# Editing a minibinder against a bacterial DUF2829 domain-containing protein

Target, a bacterial DUF2829 domain-containing protein: MPHNMGFDEALVLLKQGHKLSRVQFRDTCYISVQVPDENSKMSVPYLYMTKKIHKDTTNEKVINFPFDPSCESIFAEDWYVVDSPAF

Starting binder: PPNLTPKQRAFIARAEAELRDFASRQGLSPEQEAEAFALLEDFLDALRNLDRERASEAAEVILLKPSYHEIGVAAFNVLDDPDIDDFFAQN

Modelled complex:
Amino acid sequence: MPHNMGFDEALVLLKQGHKLSRVQFRDTCYISVQVPDENSKMSVPYLYMTKKIHKDTTNEKVINFPFDPSCESIFAEDWYVVDSPAF
Amino acid sequence: PPNLTPKQRAFIARAEAELRDFASRQGLSPEQEAEAFALLEDFLDALRNLDRERASEAAEVILLKPSYHEIGVAAFNVLDDPDIDDFFAQN
Repeated sequence: MPHNMGFDEALVLLKQGHKLSRVQFRDTCYISVQVPDENSKMSVPYLYMTKKIHKDTTNEKVINFPFDPSCESIFAEDWYVVDSPAF
Repeated sequence: PPNLTPKQRAFIARAEAELRDFASRQGLSPEQEAEAFALLEDFLDALRNLDRERASEAAEVILLKPSYHEIGVAAFNVLDDPDIDDFFAQN
């Protein structure tokens, strides 16, 4: 599998259902596409981030929220596929 | 604020420089950039006061604001630094 790719290749893989992250994010989160179905409130696909916060504490939790990539992320070349997320 | 050791001051100086540089490269409007820097200053002030819980809360606020998610990730990377336990324990 390619390990460091640009956002253009990352976006193709995101649309195929893969989870992606950046080396800049230090394995703390990843990006996915939510595709609406008949039970969804959203009418169009959107990107969301899954991130573990408060790591190694009693308040550790995983959160999901809509994600808009910054220009820095759009032009980044450190995107990679997350094959087996721990969360 | 407490008296910080030279190592604590160096840790904060590196974090501040890296976070401000990263935030400046996110393509924000001038108004958004000013808000992002104010939020980062709250995070950095928590570090200067050796207040781990407040720093985590400040990072979460940044993470969950539209347009600032990646800045929030960068702030959490500071809290996940291998030296962070030593940073908070050096007094």

All structures here are computed, so every effect on binding is a prediction rather than a measurement.

## Trial 1: isoleucine in place of Phe76

The binder's Phe76, in helix 4, rests against target strand residues Lys51 and Ile53. The isoleucine variant is predicted to lose affinity. Ile76 keeps Lys51 but loses Ile53, probably because it lacks the ring's reach. The starting design remains the incumbent.

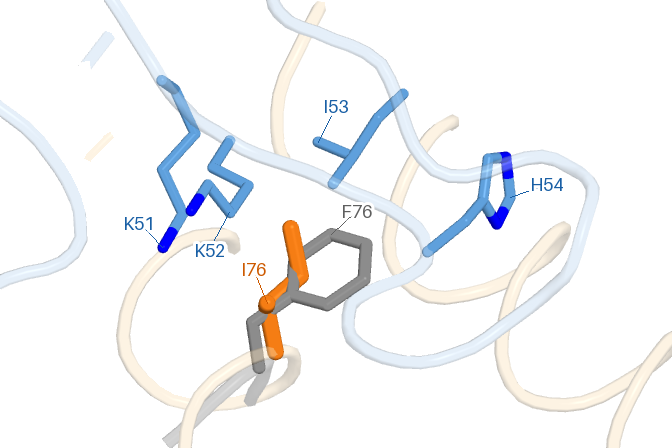
Isoleucine (orange) in place of Phe76 (gray), with target Lys51, Ile53 and His54 in blue. The close-ups each come from a single predicted structure, whose polar contacts are dashed; a bond that most other predictions lack is treated as absent in the text.

## Trial 2: histidine in place of Ser56, aspartate in place of Asn77

Binder Ser56, in helix 3, grazes target His54. Asn77, in helix 4, hydrogen-bonds to the backbone of target Gln24 and touches Arg26. Compared with the incumbent, the pair produces tighter predicted binding.

His56 lies against His54 and hydrogen-bonds to it, while Asp77 forms a salt bridge with Arg26. The longer reach, the complementary charge or both could be responsible. Both edits carry forward.

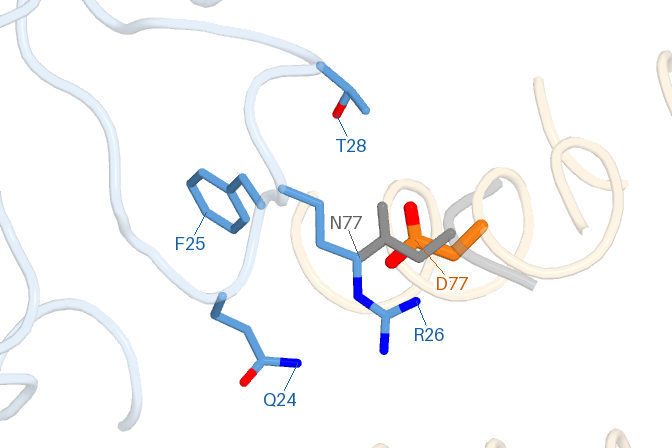
Aspartate in place of Asn77, with target Gln24 and Arg26.

## Trial 3: leucine in place of His69, glutamine in place of Val73

In helix 4, binder His69 touches target Phe65, Phe67 and Asp68 and hydrogen-bonds to the backbone of Pro66 and Asp68. Val73 sits against target Phe25, Met49 and Lys51. This form is predicted to grip the target far less tightly, and no reliable complex emerges. Leucine cannot make side-chain hydrogen bonds, and glutamine brings polarity to a greasy patch; either could be the cause. Both are dropped.

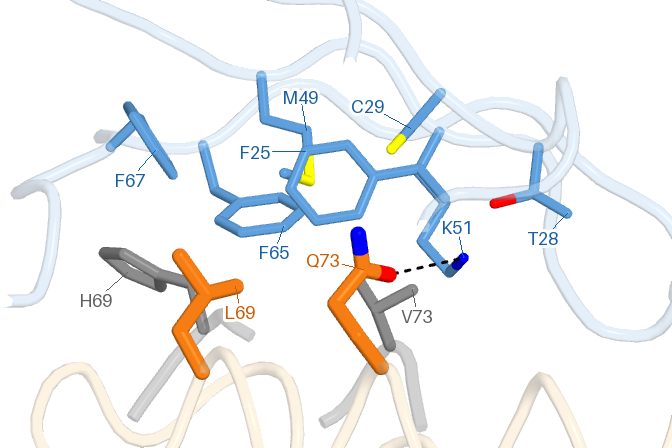
Leucine in place of His69 and glutamine in place of Val73, with target Phe25, Met49, Phe65 and Phe67.

## Trial 4: alanine in place of Ser67

The binder's loop residue Ser67 only brushes target Asp68 and Ser70. With alanine, the binder is expected to bind about as before. Ala67 makes no lasting contact, suggesting that the hydroxyl contributes little in this design. The incumbent stays.

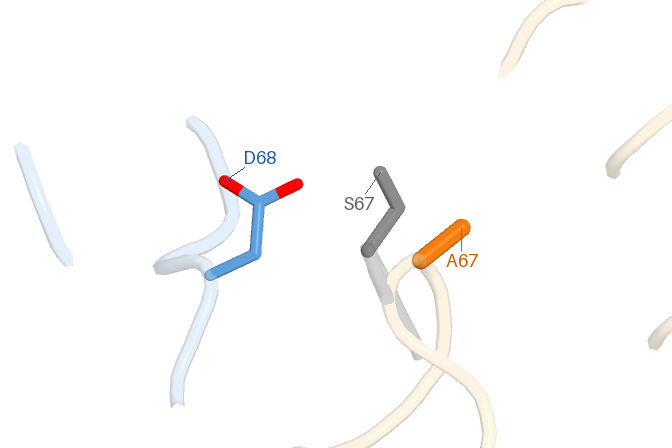
Alanine in place of Ser67, with target Asp68.

## Trial 5: aspartate in place of Glu70

Binder Glu70, in helix 4, lies against target Phe25 and Phe67 and hydrogen-bonds to Ser70 and Ser73, including the Ser70 backbone. The aspartate variant suffers a large predicted loss of affinity, and its placement becomes uncertain. Aspartate keeps the charge but is one carbon shorter, so reach probably matters. The edit is discarded.

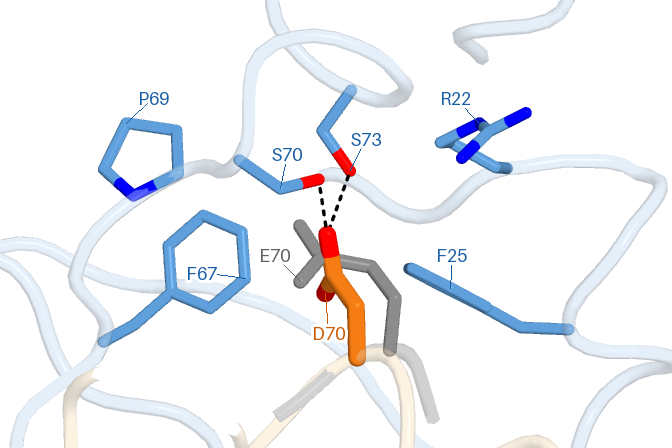
Aspartate in place of Glu70, with target Phe25, Phe67, Ser70 and Ser73.

## Trial 6: isoleucine in place of Pro66, aspartate in place of Glu70

The binder's loop residue Pro66 touches target Asp68, while Glu70 engages the target's serines and phenylalanines. Against the incumbent, these edits produce far looser predicted binding, without a dependable pose. Asp70 alone has this effect, so little can be learned about Ile66. Neither is kept.

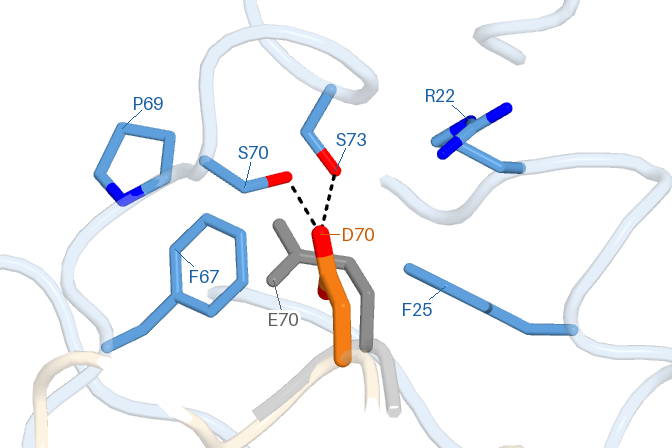
Aspartate in place of Glu70, with target Arg22, Ser70 and Ser73.

## Trial 7: alanine in place of Val73

Binder Val73 covers the patch formed by target Phe25, Met49 and Lys51. The alanine form is modeled to grip far less tightly and cannot be placed with confidence. A lone methyl group probably leaves this hydrophobic site underfilled. Valine stays.

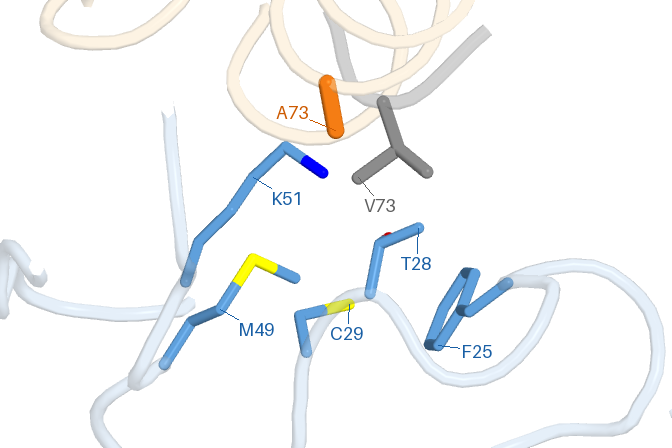
Alanine in place of Val73, with target Phe25, Met49 and Lys51.

## Trial 8: arginine in place of Glu70

The carboxylate of binder Glu70 accepts hydrogen bonds from target Ser70 and Ser73. With arginine, the binder is predicted to bind far less readily, and no convincing pose appears. Arginine is bulkier and donates hydrogen bonds, and its positive charge may be unwelcome near target Arg22. The incumbent stands.

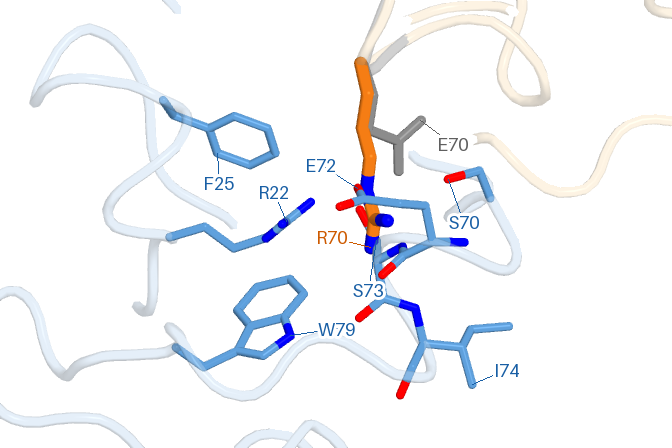
Arginine in place of Glu70, overlaid on the earlier design's pose, with target Arg22, Ser70 and Ser73.

## Trial 9: lysine in place of Gly27, asparagine in place of Val73

The binder's loop residue Gly27 skims target Cys71, and Val73 meets Phe25, Met49 and Lys51. The variant loses much of its predicted affinity and has no trustworthy pose. An amide at position 73 again looks ill suited to nonpolar neighbors, although replacing a flexible glycine could also strain the loop. Both edits are dropped.

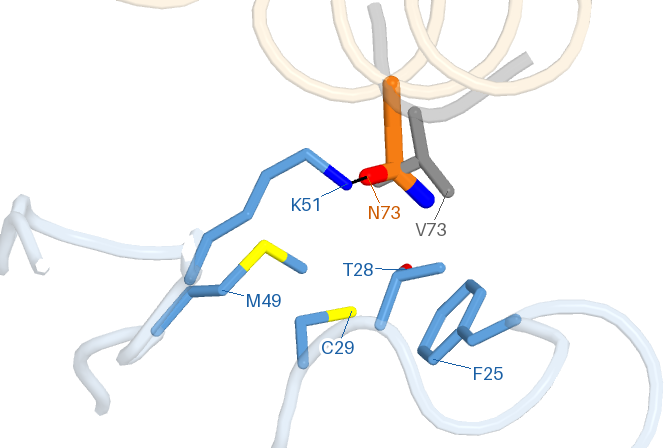
Asparagine in place of Val73, with target Phe25, Cys29 and Met49.

## Trial 10: asparagine in place of His69

Binder His69 spans target Phe65 to Asp68, hydrogen-bonding to the backbone there. Compared with the incumbent, asparagine produces tighter computed binding.

Asn69 retains the Phe67 contact and the bond to the Asp68 backbone, and binder Glu70 gains a salt bridge with target Arg22. The smaller polar side chain may let its neighbors settle more favorably. This design becomes the incumbent.

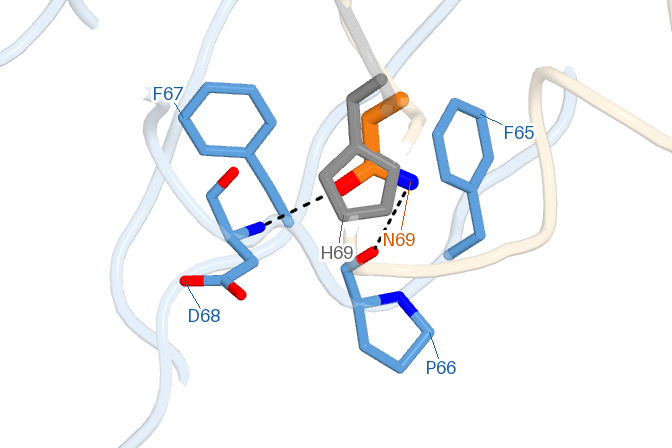
Asparagine in place of His69, with target Phe65, Phe67 and Asp68.

## Trial 11: aspartate in place of Glu60, tyrosine in place of Pro66

Binder Glu60, in helix 3, lightly touches target Ile53, His54 and Ile63, and Pro66 now just grazes Asp68. This form is predicted to grip less tightly.

Asp60 hydrogen-bonds to target His54 as binder His56 loses its own bond there, and Tyr66 lies along target Pro66, Phe67 and Asp68. Losing proline's rigidity may outweigh the added contacts, but the edits cannot be separated. Neither is kept.

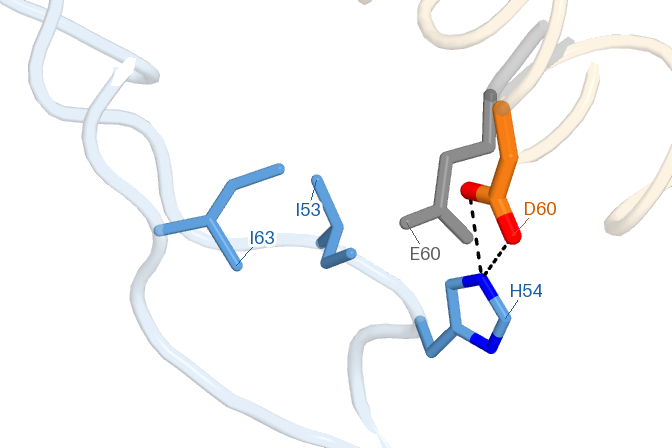
Aspartate in place of Glu60, with target Ile53, His54 and Ile63.

## Trial 12: glutamate in place of Asp77

Binder Asp77 leans on target Arg26 and forms a salt bridge with it. With glutamate, the binder is expected to bind less readily. The same contacts persist, so they do not explain the loss; a longer chain may cost more to immobilize. Aspartate stays.

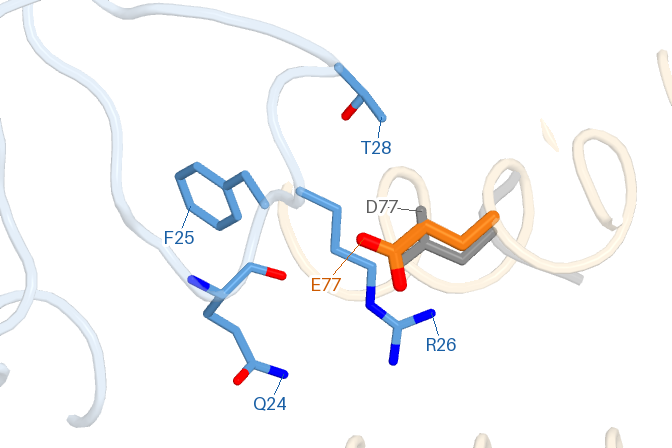
Glutamate in place of Asp77, with target Arg26.

## Trial 13: asparagine in place of Asp80

Binder Asp80, in helix 4, touches target Lys55. The asparagine variant roughly keeps its predicted affinity. Asn80 only brushes Thr28 and Lys55, suggesting that the negative charge is dispensable here. The incumbent is retained.

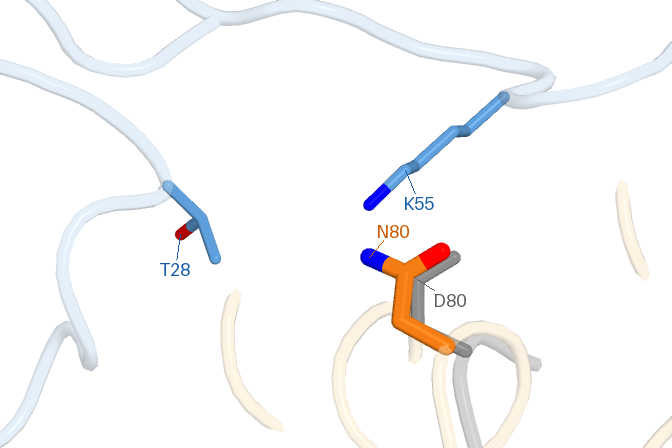
Asparagine in place of Asp80, with target Thr28 and Lys55.

## Trial 14: histidine in place of Glu60, asparagine in place of Glu70

Binder Glu60 makes only glancing contact around target Ile53, whereas Glu70 engages Arg22, Phe25, Phe67, Ser70 and Ser73. Relative to the incumbent, the pair produces far looser predicted binding.

His60 stays peripheral. Asn70 hydrogen-bonds to target Ser70, Glu72 and Ser73 but loses Arg22 and both phenylalanines, and binder Asp77 loses its salt bridge. The shorter, neutral residue at 70 is the likelier cause, though it is not isolated. Both edits are discarded.

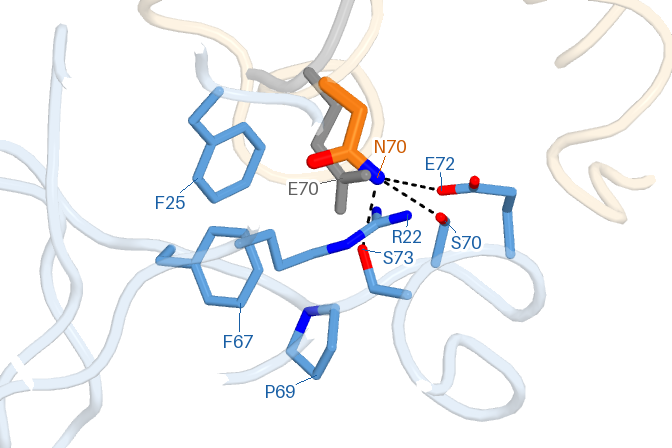
Asparagine in place of Glu70, with target Arg22, Ser70, Glu72 and Ser73.

## Trial 15: leucine in place of Phe76

The ring of binder Phe76 spans target Lys51 and Ile53. The leucine form is predicted to grip far less tightly. Leu76 holds only Lys51, suggesting that hydrophobicity alone cannot replace a broad ring, although the contacts do not explain the size of the drop. Phenylalanine stays.

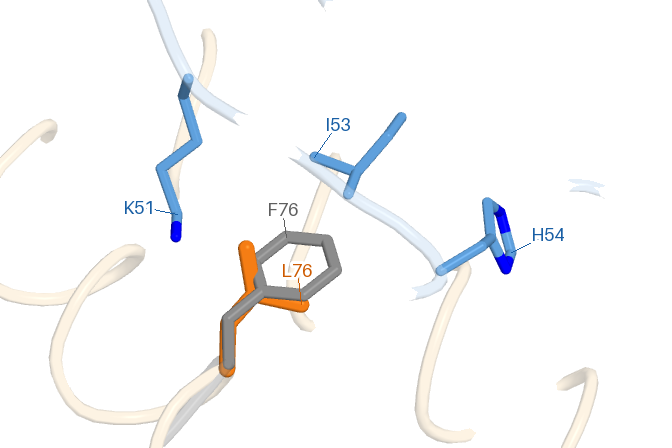
Leucine in place of Phe76, with target Lys51 and Ile53.

## Trial 16: leucine in place of Val73

In the incumbent, binder Val73 touches target Phe25 and Met49. With leucine, the binder is predicted to bind much as before. Leu73 also reaches Cys29 and Lys51, but binder Gln26 loses contacts and Glu70 loses its salt bridge, perhaps canceling the benefit. Valine is retained.

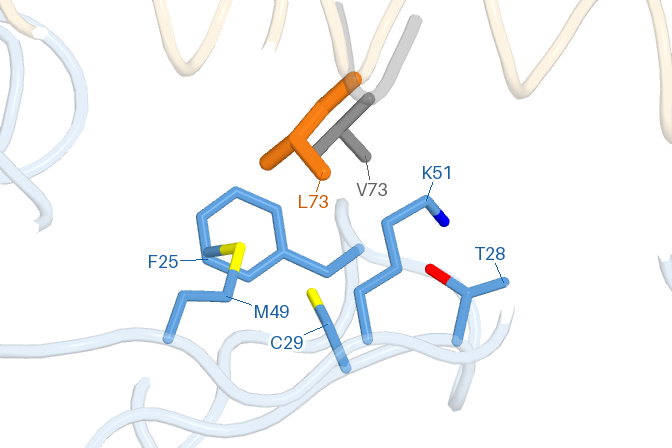
Leucine in place of Val73, with target Phe25, Cys29, Met49 and Lys51.

## Trial 17: isoleucine in place of Phe76

Binder Phe76 still rests on target Lys51 and Ile53, now in a design carrying His56, Asn69 and Asp77. The isoleucine variant again loses predicted affinity. Ile76 misses Ile53, and binder Glu60 making contact there apparently cannot compensate. The edit is dropped.

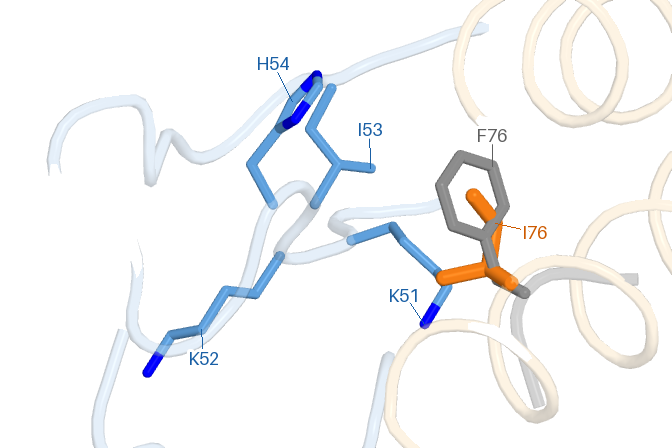
Isoleucine in place of Phe76, with target Lys51 and Ile53.

## Trial 18: tyrosine in place of Phe22

Binder Phe22, in helix 1, only grazes target Gln24 and Glu72. Compared with the incumbent, tyrosine produces tighter predicted binding.

Tyr22 settles against Gln24, and binder Ser67 gains hydrogen bonds to target Asp68. A hydroxyl may suit these polar surroundings, although Tyr22 itself shows no hydrogen bond to the target. The edit is kept.

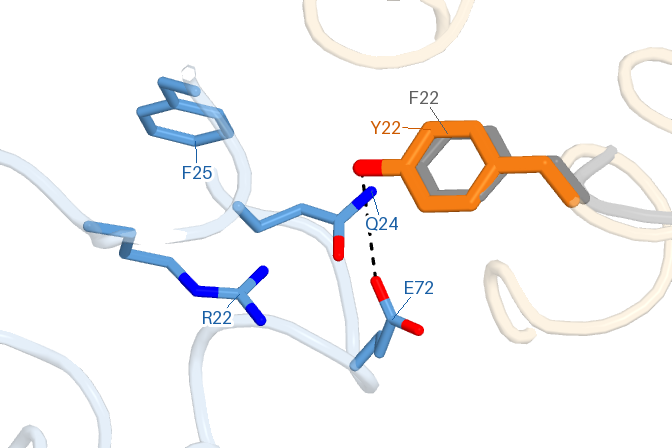
Tyrosine in place of Phe22, with target Gln24 and Glu72.

## The resulting design

The best design carries Tyr22, His56, Asn69 and Asp77. It is predicted to bind far better than the start, with a confidently modeled interface.

Final binder: PPNLTPKQRAFIARAEAELRDYASRQGLSPEQEAEAFALLEDFLDALRNLDRERAHEAAEVILLKPSYNEIGVAAFDVLDDPDIDDFFAQN

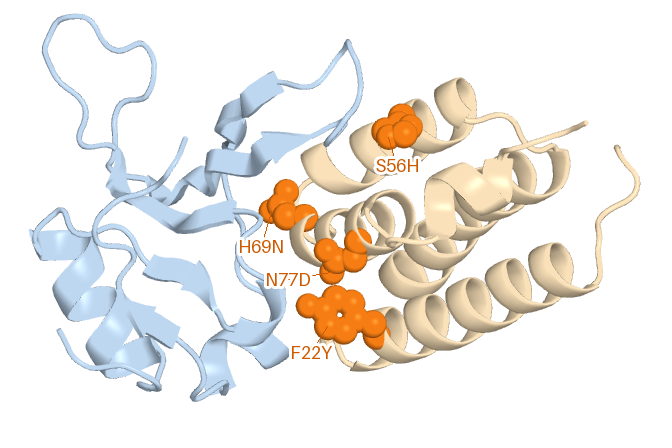
The final complex, with the target pale blue, the binder pale orange and the changed side chains as orange spheres.

## What this target wants from a binder

The predictions favor an interface built around binder helix 4. Position 70 wants glutamate, with the length and charge to reach target Arg22, Ser70 and Ser73. Position 73 wants a medium hydrophobic side chain, valine or leucine, against Phe25 and Met49. Position 76 wants phenylalanine's ring across Lys51 and Ile53.

Around this core, they favor asparagine at 69 beside the target's Asp68 backbone, tyrosine at 22 against Gln24, and the jointly introduced His56 and Asp77, facing His54 and Arg26. Positions 67 and 80 tolerated the edits tried.

The modeled results argue against shortening Glu70 or reversing its charge, shrinking Val73, making Phe76 aliphatic and lengthening Asp77. Polar residues at 73 also look unfavorable, though they appear only in paired edits.